# Stepwise changes to an antibody against a metal-sensitive transcriptional regulator

The antibody covered a mostly helical surface of its target, a metal-sensitive transcriptional regulator from the Patescibacteria group. Arginines, asparagines and glutamines lined much of this patch, which also took in an adjoining loop. All structures and binding outcomes here came from computation, not measurement.

Target sequence: MKKTHKYQLLINRLNRAEGQVRALRESLEKDSIKDCKEFITQIKAARSALKHTSEQYVLMHIKKCQSLPAKKRDEQISEAIKVLASD

Starting antibody Fv: VH: EVQLVQSGAEVKKPGSSVKVSCKASGGTLNYRAVSWVRQAPGQGLEWMGGIFPADGDTNYAQKFQGRVTITADESTSTAYMELSSLRSEDTAVYYCARDNSGDPESAIVLASWGQGTLVTVSS VL: NFMLTQPHSVSESPGKTVTISCTRSSGDIYLQPVYWYQQRPGSAPTTVIYRNDKRPSGVPDRFSGSIDSSSNSASLTISGLKTEDEADYYCQSNDFSLDIYVFGGGTKLTVL

Computed backbone of the complex, before any changes:
């Protein structure tokens, strides 16, 4: 019996990343950026948060694939890893 | 309303370790991050570190790196903080706090706090 | 890492307005949201301001938050000061790139 949303971990991580992006947008709207390097560093942090979320999604997908017949499991895991690794 | 209930006060000797527990009443951490914050007598709040429970991602303040270990068990809705090599300066009230990451408008705020656990380090 | 500096104490009479400052030592204060917590003696902190200037449900509108980029600081303003506002107040911000939380040193508000 489930007590939480099956994707609740990912939803919570996305909510935090959304907050990071909002702060960046608001900084630009208010013309409040004093340090270009700091702004770019925070852009990279937001991108990294989204990347971590996609990695967690792939891990959950791999766990779900473990109940499949071996050929289907290997195909789906391989496909998910290819997507995650692509730029 | 979810309450965080912490383990009871502890008296420890220098050089030992302490492990404080933090359990969500009502049975779930709901994958929200849990932070540990301490407050020495007469002092301010000091963030020690935090954890995303289900995947175990942790992050620690530089001051505590190497001495603090934070863990969580989603099946029991409990987070833990262990502090090793205790010194008298580690005498403090230790709070757990759960963020509000289920809400995009306030995801980072420490919305729910435990009652605090006094840890006294004395010889 | 950065520090958040607050005055050690402030005091003001009931009915008046007090402002508590929170100055960030490095990095632009606008790039990271600021949060304010109230702590009464013997109790855990509670949130009075989130995301710079937003109030949680149940917090009176006499509490307000603001950001001043020229001084790289945040402020908590309490108007219509009441004796029950006597407490310690902490600002808090983050560094998302290091995934850390930082609290200010705290301000003791006395209502005379």
């Amino acid at each position: 019996m489930k007590k939480t949303h099956k994707y609740q971990l990912l939803i919570n991580r996305l909510n935090r990343a959304e907050g990071q992006v909002r702060a960046l947008r608001e900084s630009l709207e208010k013309d409040s950026i004093k340090d270009c390097k700091e702004f770019i560093t925070q852009i990279k942090a937001a991108r990294s948060a989204l990347k971590h979320t996609s990695e967690q999604y792939v891990l959950m997908h791999i766990k779900k694939c473990q109940s499949l017949p071996a050929k289907k499991r290997d195909e789906q895991i391989s496909e998910a890893i290819k997507v995650l690794a692509s730029d | 309303e979810v309450q965080l209930v912490q383990s009871g006060a502890e008296v420890k000797k220098p050089g030992s370790s302490v492990k404080v527990s933090c359990k969500a009443s009502g049975g779930t951490l709901n994958y929200r991050a849990v932070s540990w914050v301490r407050q020495a007598p007469g002092q301010g709040l000091e963030w020690m570190g935090g954890i995303f429970p289900a995947d175990g991602d942790t992050n620690y303040a530089q001051k505590f790196q190497g001495r603090v270990t934070i863990t969580a068990d989603e099946s029991t809705s409990t987070a833990y903080m262990e502090l090793s090599s205790l010194r008298s300066e580690d005498t403090a009230v230790y709070y757990c706090a759960r963020d509000n990451s289920g809400d995009p408008e306030s995801a980072i705020v420490l919305a729910s706090w435990g009652q605090g656990t006094l840890v006294t380090v004395s010889s | 890492n950065f520090m958040l500096t607050q005055p050690h104490s402030v005091s003001e009479s009931p009915g008046k307005t007090v402002t508590i400052s929170c100055t960030r030592s490095s990095g632009d204060i606008y790039l990271q949201p600021v949060y304010w917590y109230q702590q009464r003696p013997g109790s855990a902190p509670t949130t009075v301001i989130y995301r710079n200037d937003k109030r949680p449900s149940g917090v009176p509108d006499r509490f307000s938050g603001s950001i001043d980029s020229s001084s790289n600081s945040a402020s908590l303003t309490i108007s219509g000061l009441k004796t029950e506002d006597e407490a310690d107040y902490y600002c808090q911000s983050n560094d998302f790139s290091l995934d850390i939380y930082v609290f200010g040193g705290g301000t003791k508000l006395t209502v005379l």

Numbering runs sequentially along each chain, without an antibody numbering scheme. Each step was made on, and compared with, the best design so far, called the template.

Step 1. Heavy-chain E105D with light-chain S97T was predicted to be severely damaging. In CDR-H3, E105 had formed a salt bridge with target R22, while S97 in CDR-L3 had only grazed target T41, Q42 and A45. Aspartate keeps the charge with less reach, and threonine adds a methyl group. The variant could not be placed reliably, so neither change could be singled out.

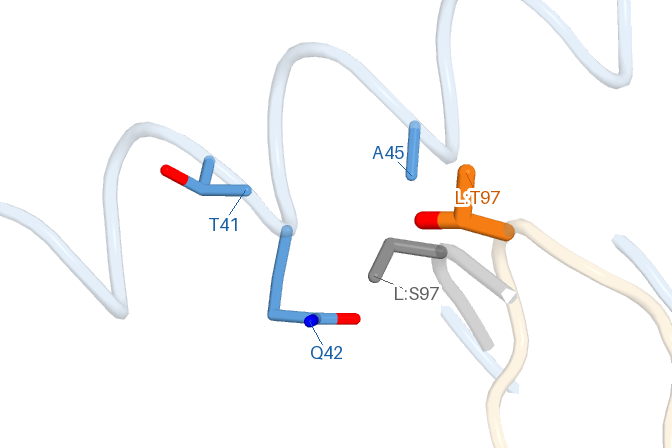
Light-chain S97T, with the old side chain in gray, the new one in orange, and target T41, Q42 and A45 in blue. The close-ups each come from a single predicted structure, whose polar contacts are dashed; the discussion ignores those that don't recur across predictions.

Step 2. With heavy-chain S101L and light-chain Y30W, predicted affinity fell sharply. S101 in CDR-H3 had nestled against target N12 and R16, with a backbone hydrogen bond to N15. Y30 in CDR-L1 had contacted target S27, K30 and S32. Either larger side chain may have crowded the interface, but no dependable model showed this.

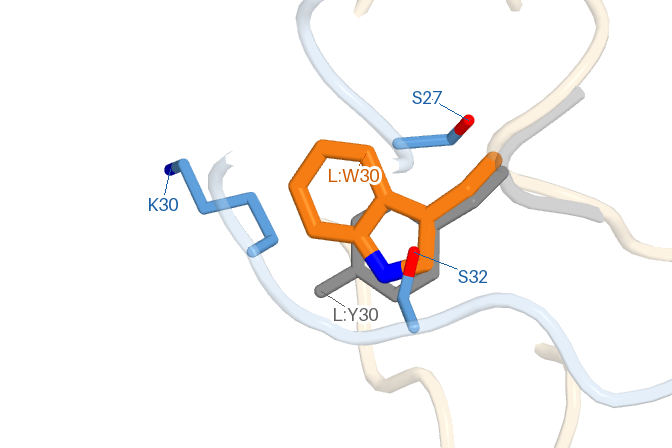
Light-chain Y30W beside target S27, K30 and S32.

Step 3. Heavy-chain E105Y was predicted to impair binding greatly. A neutral aromatic ring cannot reproduce the glutamate's salt bridge to target R22. The new contacts were uncertain, but lost charge pairing and added bulk were both plausible causes.

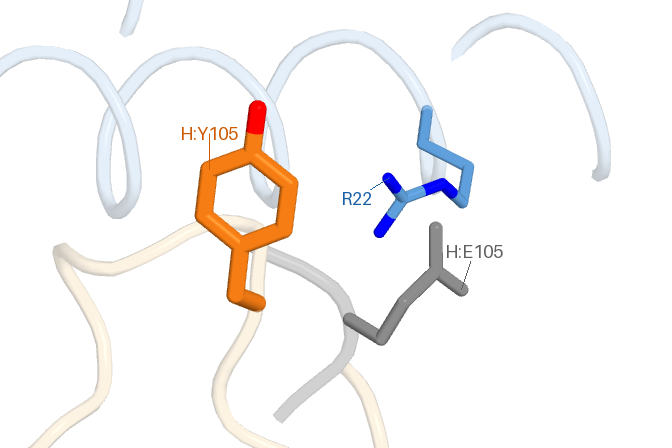
Heavy-chain E105Y, overlaid on the template's pose, near target R22.

Step 4. Heavy-chain A33L, in CDR-H1, was predicted to be highly damaging. The alanine had made no consistent target contact, and the variant's binding position was unclear, so contacts did not explain the result.

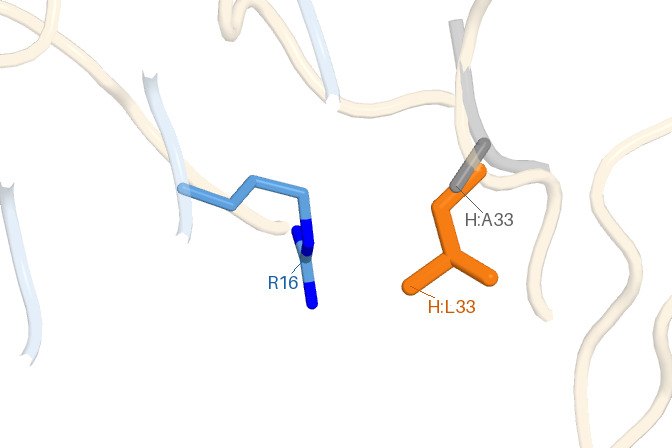
Heavy-chain A33L near target R16.

Step 5. Heavy-chain N30I and D99G together lowered predicted affinity steeply. N30 in CDR-H1 had lacked a steady partner, whereas D99 in CDR-H3 had formed a salt bridge with target R16. Removing that acid seemed the likelier cause, although the changes were not separated and the complex was not modelled with confidence.

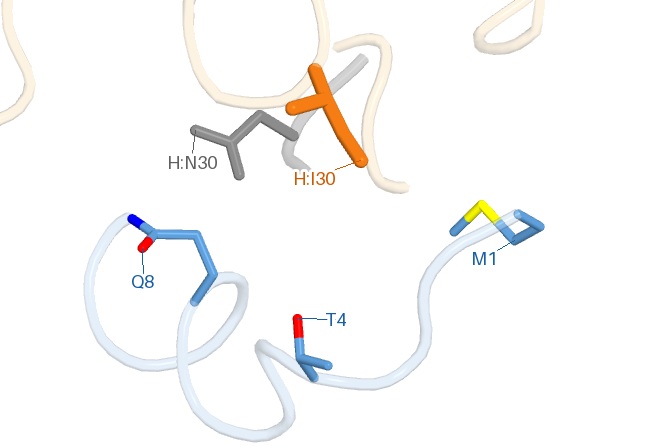
Heavy-chain N30I with target M1, T4 and Q8.

Step 6. Heavy-chain G102T was predicted to impair binding. This CDR-H3 glycine had made a backbone hydrogen bond with target N15. Glycine allows close approaches and turns that a branched side chain may hinder, though no reliable structure of the variant confirmed this.

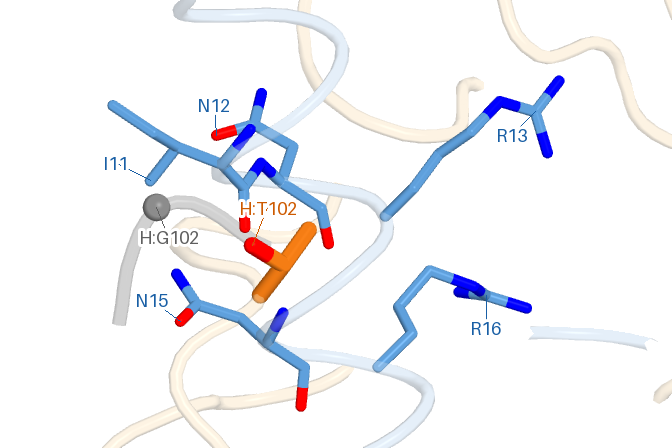
Heavy-chain G102T, overlaid on the template's pose, among target I11, N12, R13, N15 and R16.

Step 7. Heavy-chain R32K with I108F was predicted to be advantageous, and both entered the template. Position 32 in CDR-H1 only brushed target N12 before and after. In CDR-H3, I108 had scarcely reached target R16, but F108 lay against both R16 and Q20. Light-chain Q32 now packed against target Q42, while light-chain D95 lost its hydrogen bond to Q42 and its proximity to the like-charged target E38. Light-chain Y101 also lost its hydrogen bond to target R16. The ring's broader surface may have driven the gain, but neither change was tested alone.

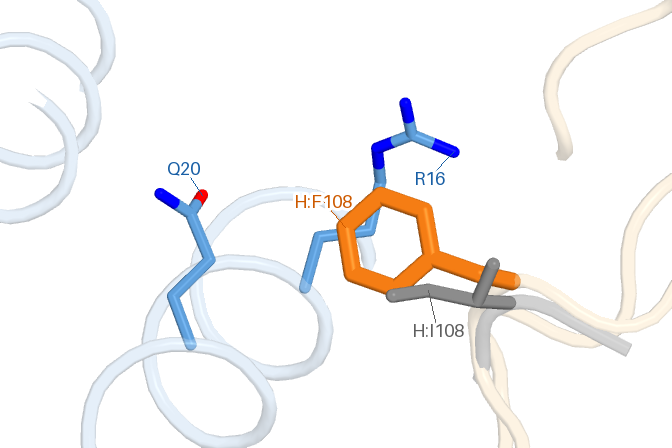
Heavy-chain I108F beside target R16 and Q20.

Step 8. Heavy-chain D103Y was predicted to be tolerated, with no gain, and was not kept. Aspartate and tyrosine alike only skimmed target N15, suggesting that this CDR-H3 side chain contributed little to the interface.

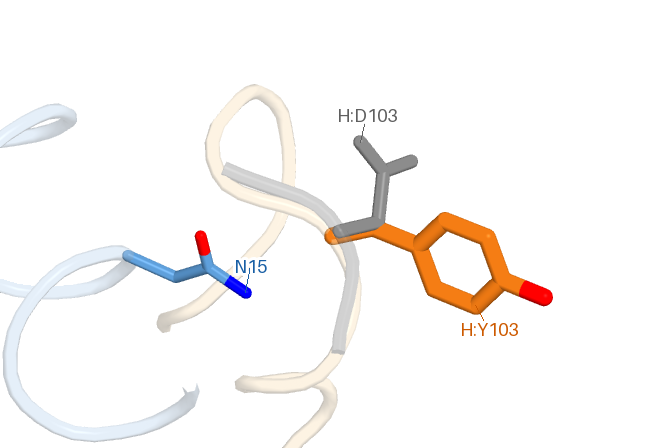
Heavy-chain D103Y near target N15.

Step 9. After light-chain F96S, predicted affinity fell. The CDR-L3 phenylalanine had rested on target Q20, whereas the small, polar serine made only glancing contact with target T41, Q42 and A45. Light-chain L98 took up contact with Q20, but heavy-chain F108 lost it, and light-chain D99 lost its salt bridge to target R16. The ring therefore appeared to support neighboring contacts as well as its own.

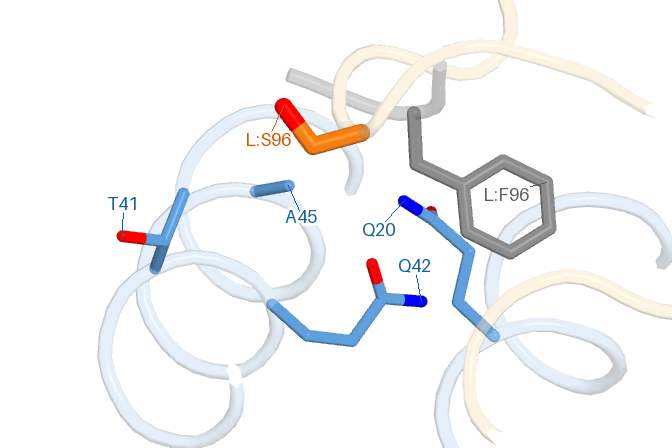
Light-chain F96S with target Q20, T41, Q42 and A45.

Step 10. Heavy-chain D55I with light-chain Q32N was predicted to be damaging. In CDR-H2, isoleucine preserved packing against target L9 and Q56 but gave up the salt bridge to R13. In CDR-L1, the shorter asparagine hardly reached target Q42, where glutamine had packed. Light-chain L31 also lost contact with target I33. Either change could have been responsible.

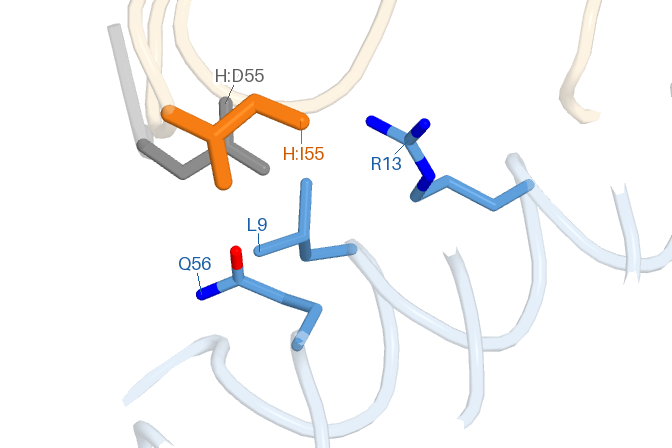
Heavy-chain D55I beside target L9, R13 and Q56.

Step 11. Heavy-chain D55G was predicted to improve binding and joined the template. Glycine lost the salt bridge to target R13 and most contact with L9 and Q56. Heavy-chain F52 also parted from L9, while heavy-chain N30 gained a backbone hydrogen bond with target N12. These contacts did not readily explain the gain, though glycine may have let the loop relax. Since the salt bridge appeared dispensable, its loss alone was unlikely to account for step 10.

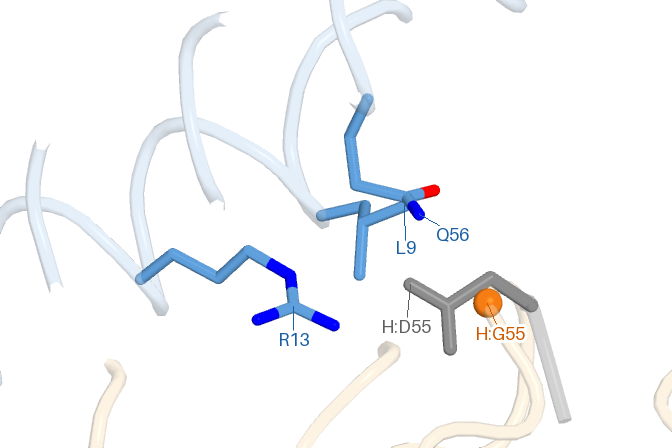
Heavy-chain D55G beside target L9, R13 and Q56.

Step 12. Combining heavy-chain D99Q and G102H made predicted affinity fall sharply. Glutamine still touched target R16, but a hydrogen bond replaced the salt bridge. Histidine kept the backbone bond with target N15. Elsewhere, heavy-chain N30 and P104 lost backbone bonds with target N12 and R22, respectively, and heavy-chain S101 drew away from R16. Lost charge and a crowded loop were both possible causes, in keeping with steps 5 and 6.

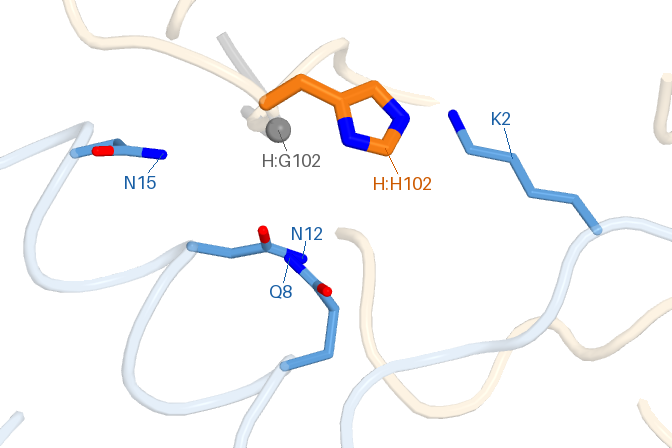
Heavy-chain G102H with target K2, Q8, N12 and N15.

Step 13. With heavy-chain K32Y, predicted affinity rose, and the tyrosine was carried forward. Like the lysine, it made only marginal contact with target N12. Heavy-chain F52 regained its packing against target L9, while heavy-chain N30 lost its bond with N12. The benefit may have been indirect, from reshaping CDR-H1 or removing a positive charge near an arginine-rich surface.

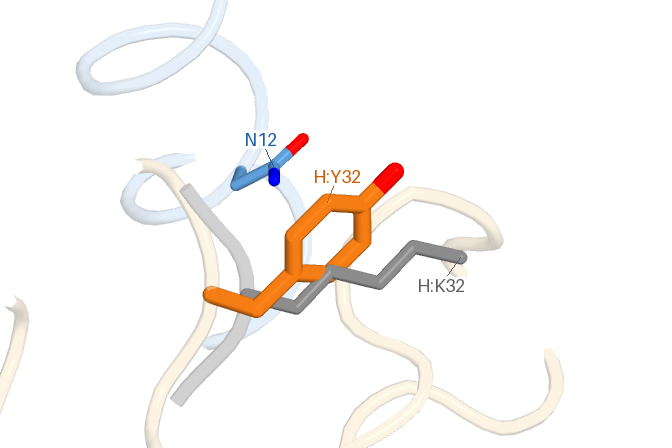
Heavy-chain K32Y near target N12.

Step 14. Heavy-chain E105D with light-chain Y30G left predicted affinity about the same, and the template stood. D105 retained the salt bridge to target R22. G30 gave up the tyrosine's packing against target S27, K30 and S32, while light-chain Q32 gained a hydrogen bond to target E38. The shorter acid could reach its partner here, so step 1 may have reflected light-chain S97T or the earlier template.

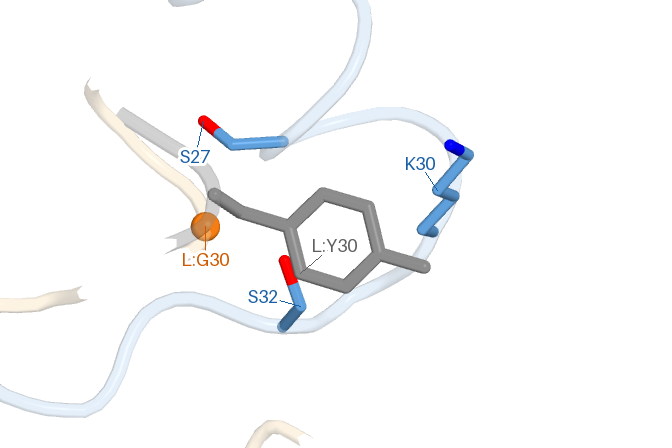
Light-chain Y30G with target S27, K30 and S32.

Step 15. Heavy-chain F108Y was predicted to be tolerated but brought no advantage, so phenylalanine stayed. The ring still lay against target R16, and a hydrogen bond replaced the packing with target Q20, apparently an even trade.

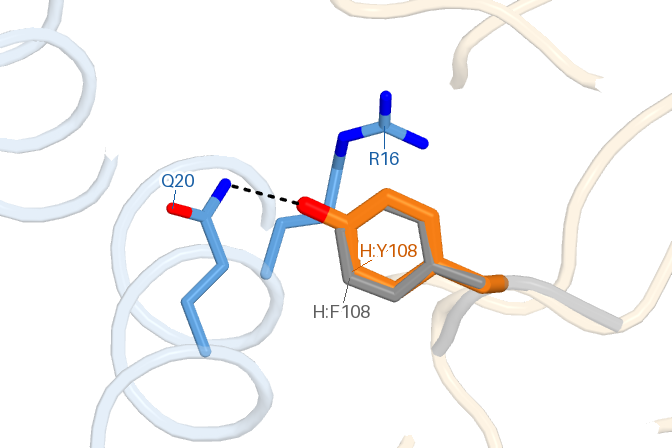
Heavy-chain F108Y beside target R16 and Q20.

Step 16. Light-chain Y30G alone was predicted to be neutral and was not adopted. Packing against target S27, K30 and S32 gave way to faint contact with A23, S27 and S32, and light-chain D28 stopped packing against target K34. Despite its contacts, the tyrosine seemed to add little.

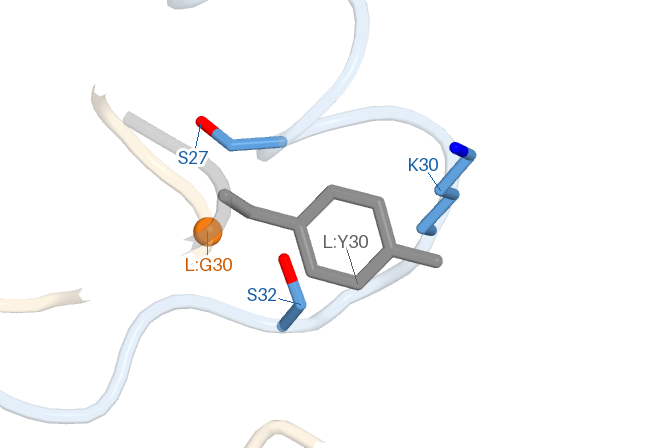
Light-chain Y30G near target S27, K30 and S32.

Step 17. Heavy-chain A33L was predicted to be advantageous and became part of the template. Alanine had hardly reached target R16, whereas leucine packed against it. Heavy-chain S101 gained a hydrogen bond to target N12, heavy-chain A107 met target N15, and light-chain Y101 recovered its bond to R16, although heavy-chain A54 lost contact with target L9. The same change had been predicted to do severe harm in step 4. The intervening changes at heavy-chain 32, 55 and 108 may have created a setting in which leucine fitted.

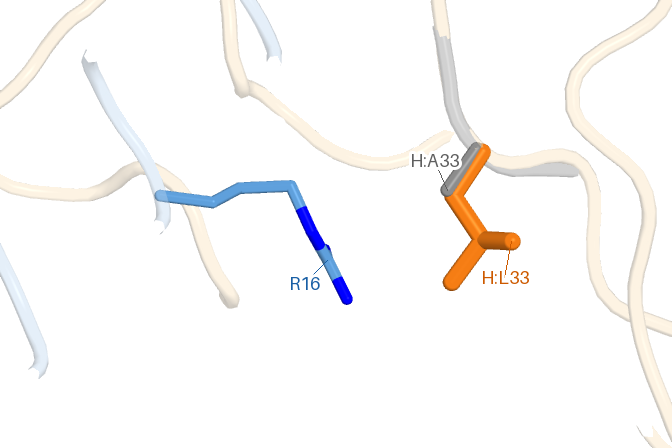
Heavy-chain A33L beside target R16.

The design from step 17 was the best overall, with predicted binding far better than at the start. It carried heavy-chain R32Y, A33L, D55G and I108F, with an unchanged light chain.

Final antibody Fv: VH: EVQLVQSGAEVKKPGSSVKVSCKASGGTLNYYLVSWVRQAPGQGLEWMGGIFPAGGDTNYAQKFQGRVTITADESTSTAYMELSSLRSEDTAVYYCARDNSGDPESAFVLASWGQGTLVTVSS VL: NFMLTQPHSVSESPGKTVTISCTRSSGDIYLQPVYWYQQRPGSAPTTVIYRNDKRPSGVPDRFSGSIDSSSNSASLTISGLKTEDEADYYCQSNDFSLDIYVFGGGTKLTVL

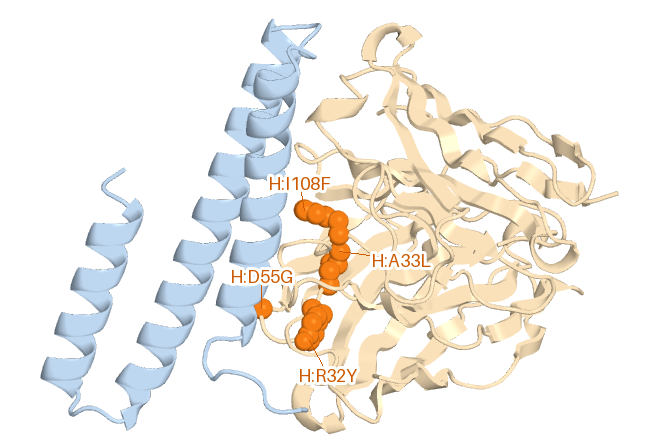
The whole final complex, with the target in pale blue, the antibody in pale orange, and side chains that differ from the start as orange spheres.

The predictions favored a binder that surrounded target R16 with both charge and packing. Acids at heavy-chain 99 and light-chain 99 paired with the arginine, while an aromatic ring at heavy-chain 108 and, on the later template only, leucine at heavy-chain 33 lay against it. They also favored phenylalanine at light-chain 96 against target Q20, an acid at heavy-chain 105 facing target R22, glycine at heavy-chain 55 and 102, and tyrosine at heavy-chain 32. Heavy-chain Y31, F52 and D57 and light-chain L31 supplied further contacts but were never varied.

Heavy-chain 103 accepted tyrosine, and light-chain 30 accepted glycine. The changes to avoid, by these predictions, were replacing the acid at heavy-chain 105 with a neutral ring, removing the ring at light-chain 96, and enlarging heavy-chain 102. Paired changes also argued, less firmly, against neutralizing heavy-chain D99 or enlarging heavy-chain S101.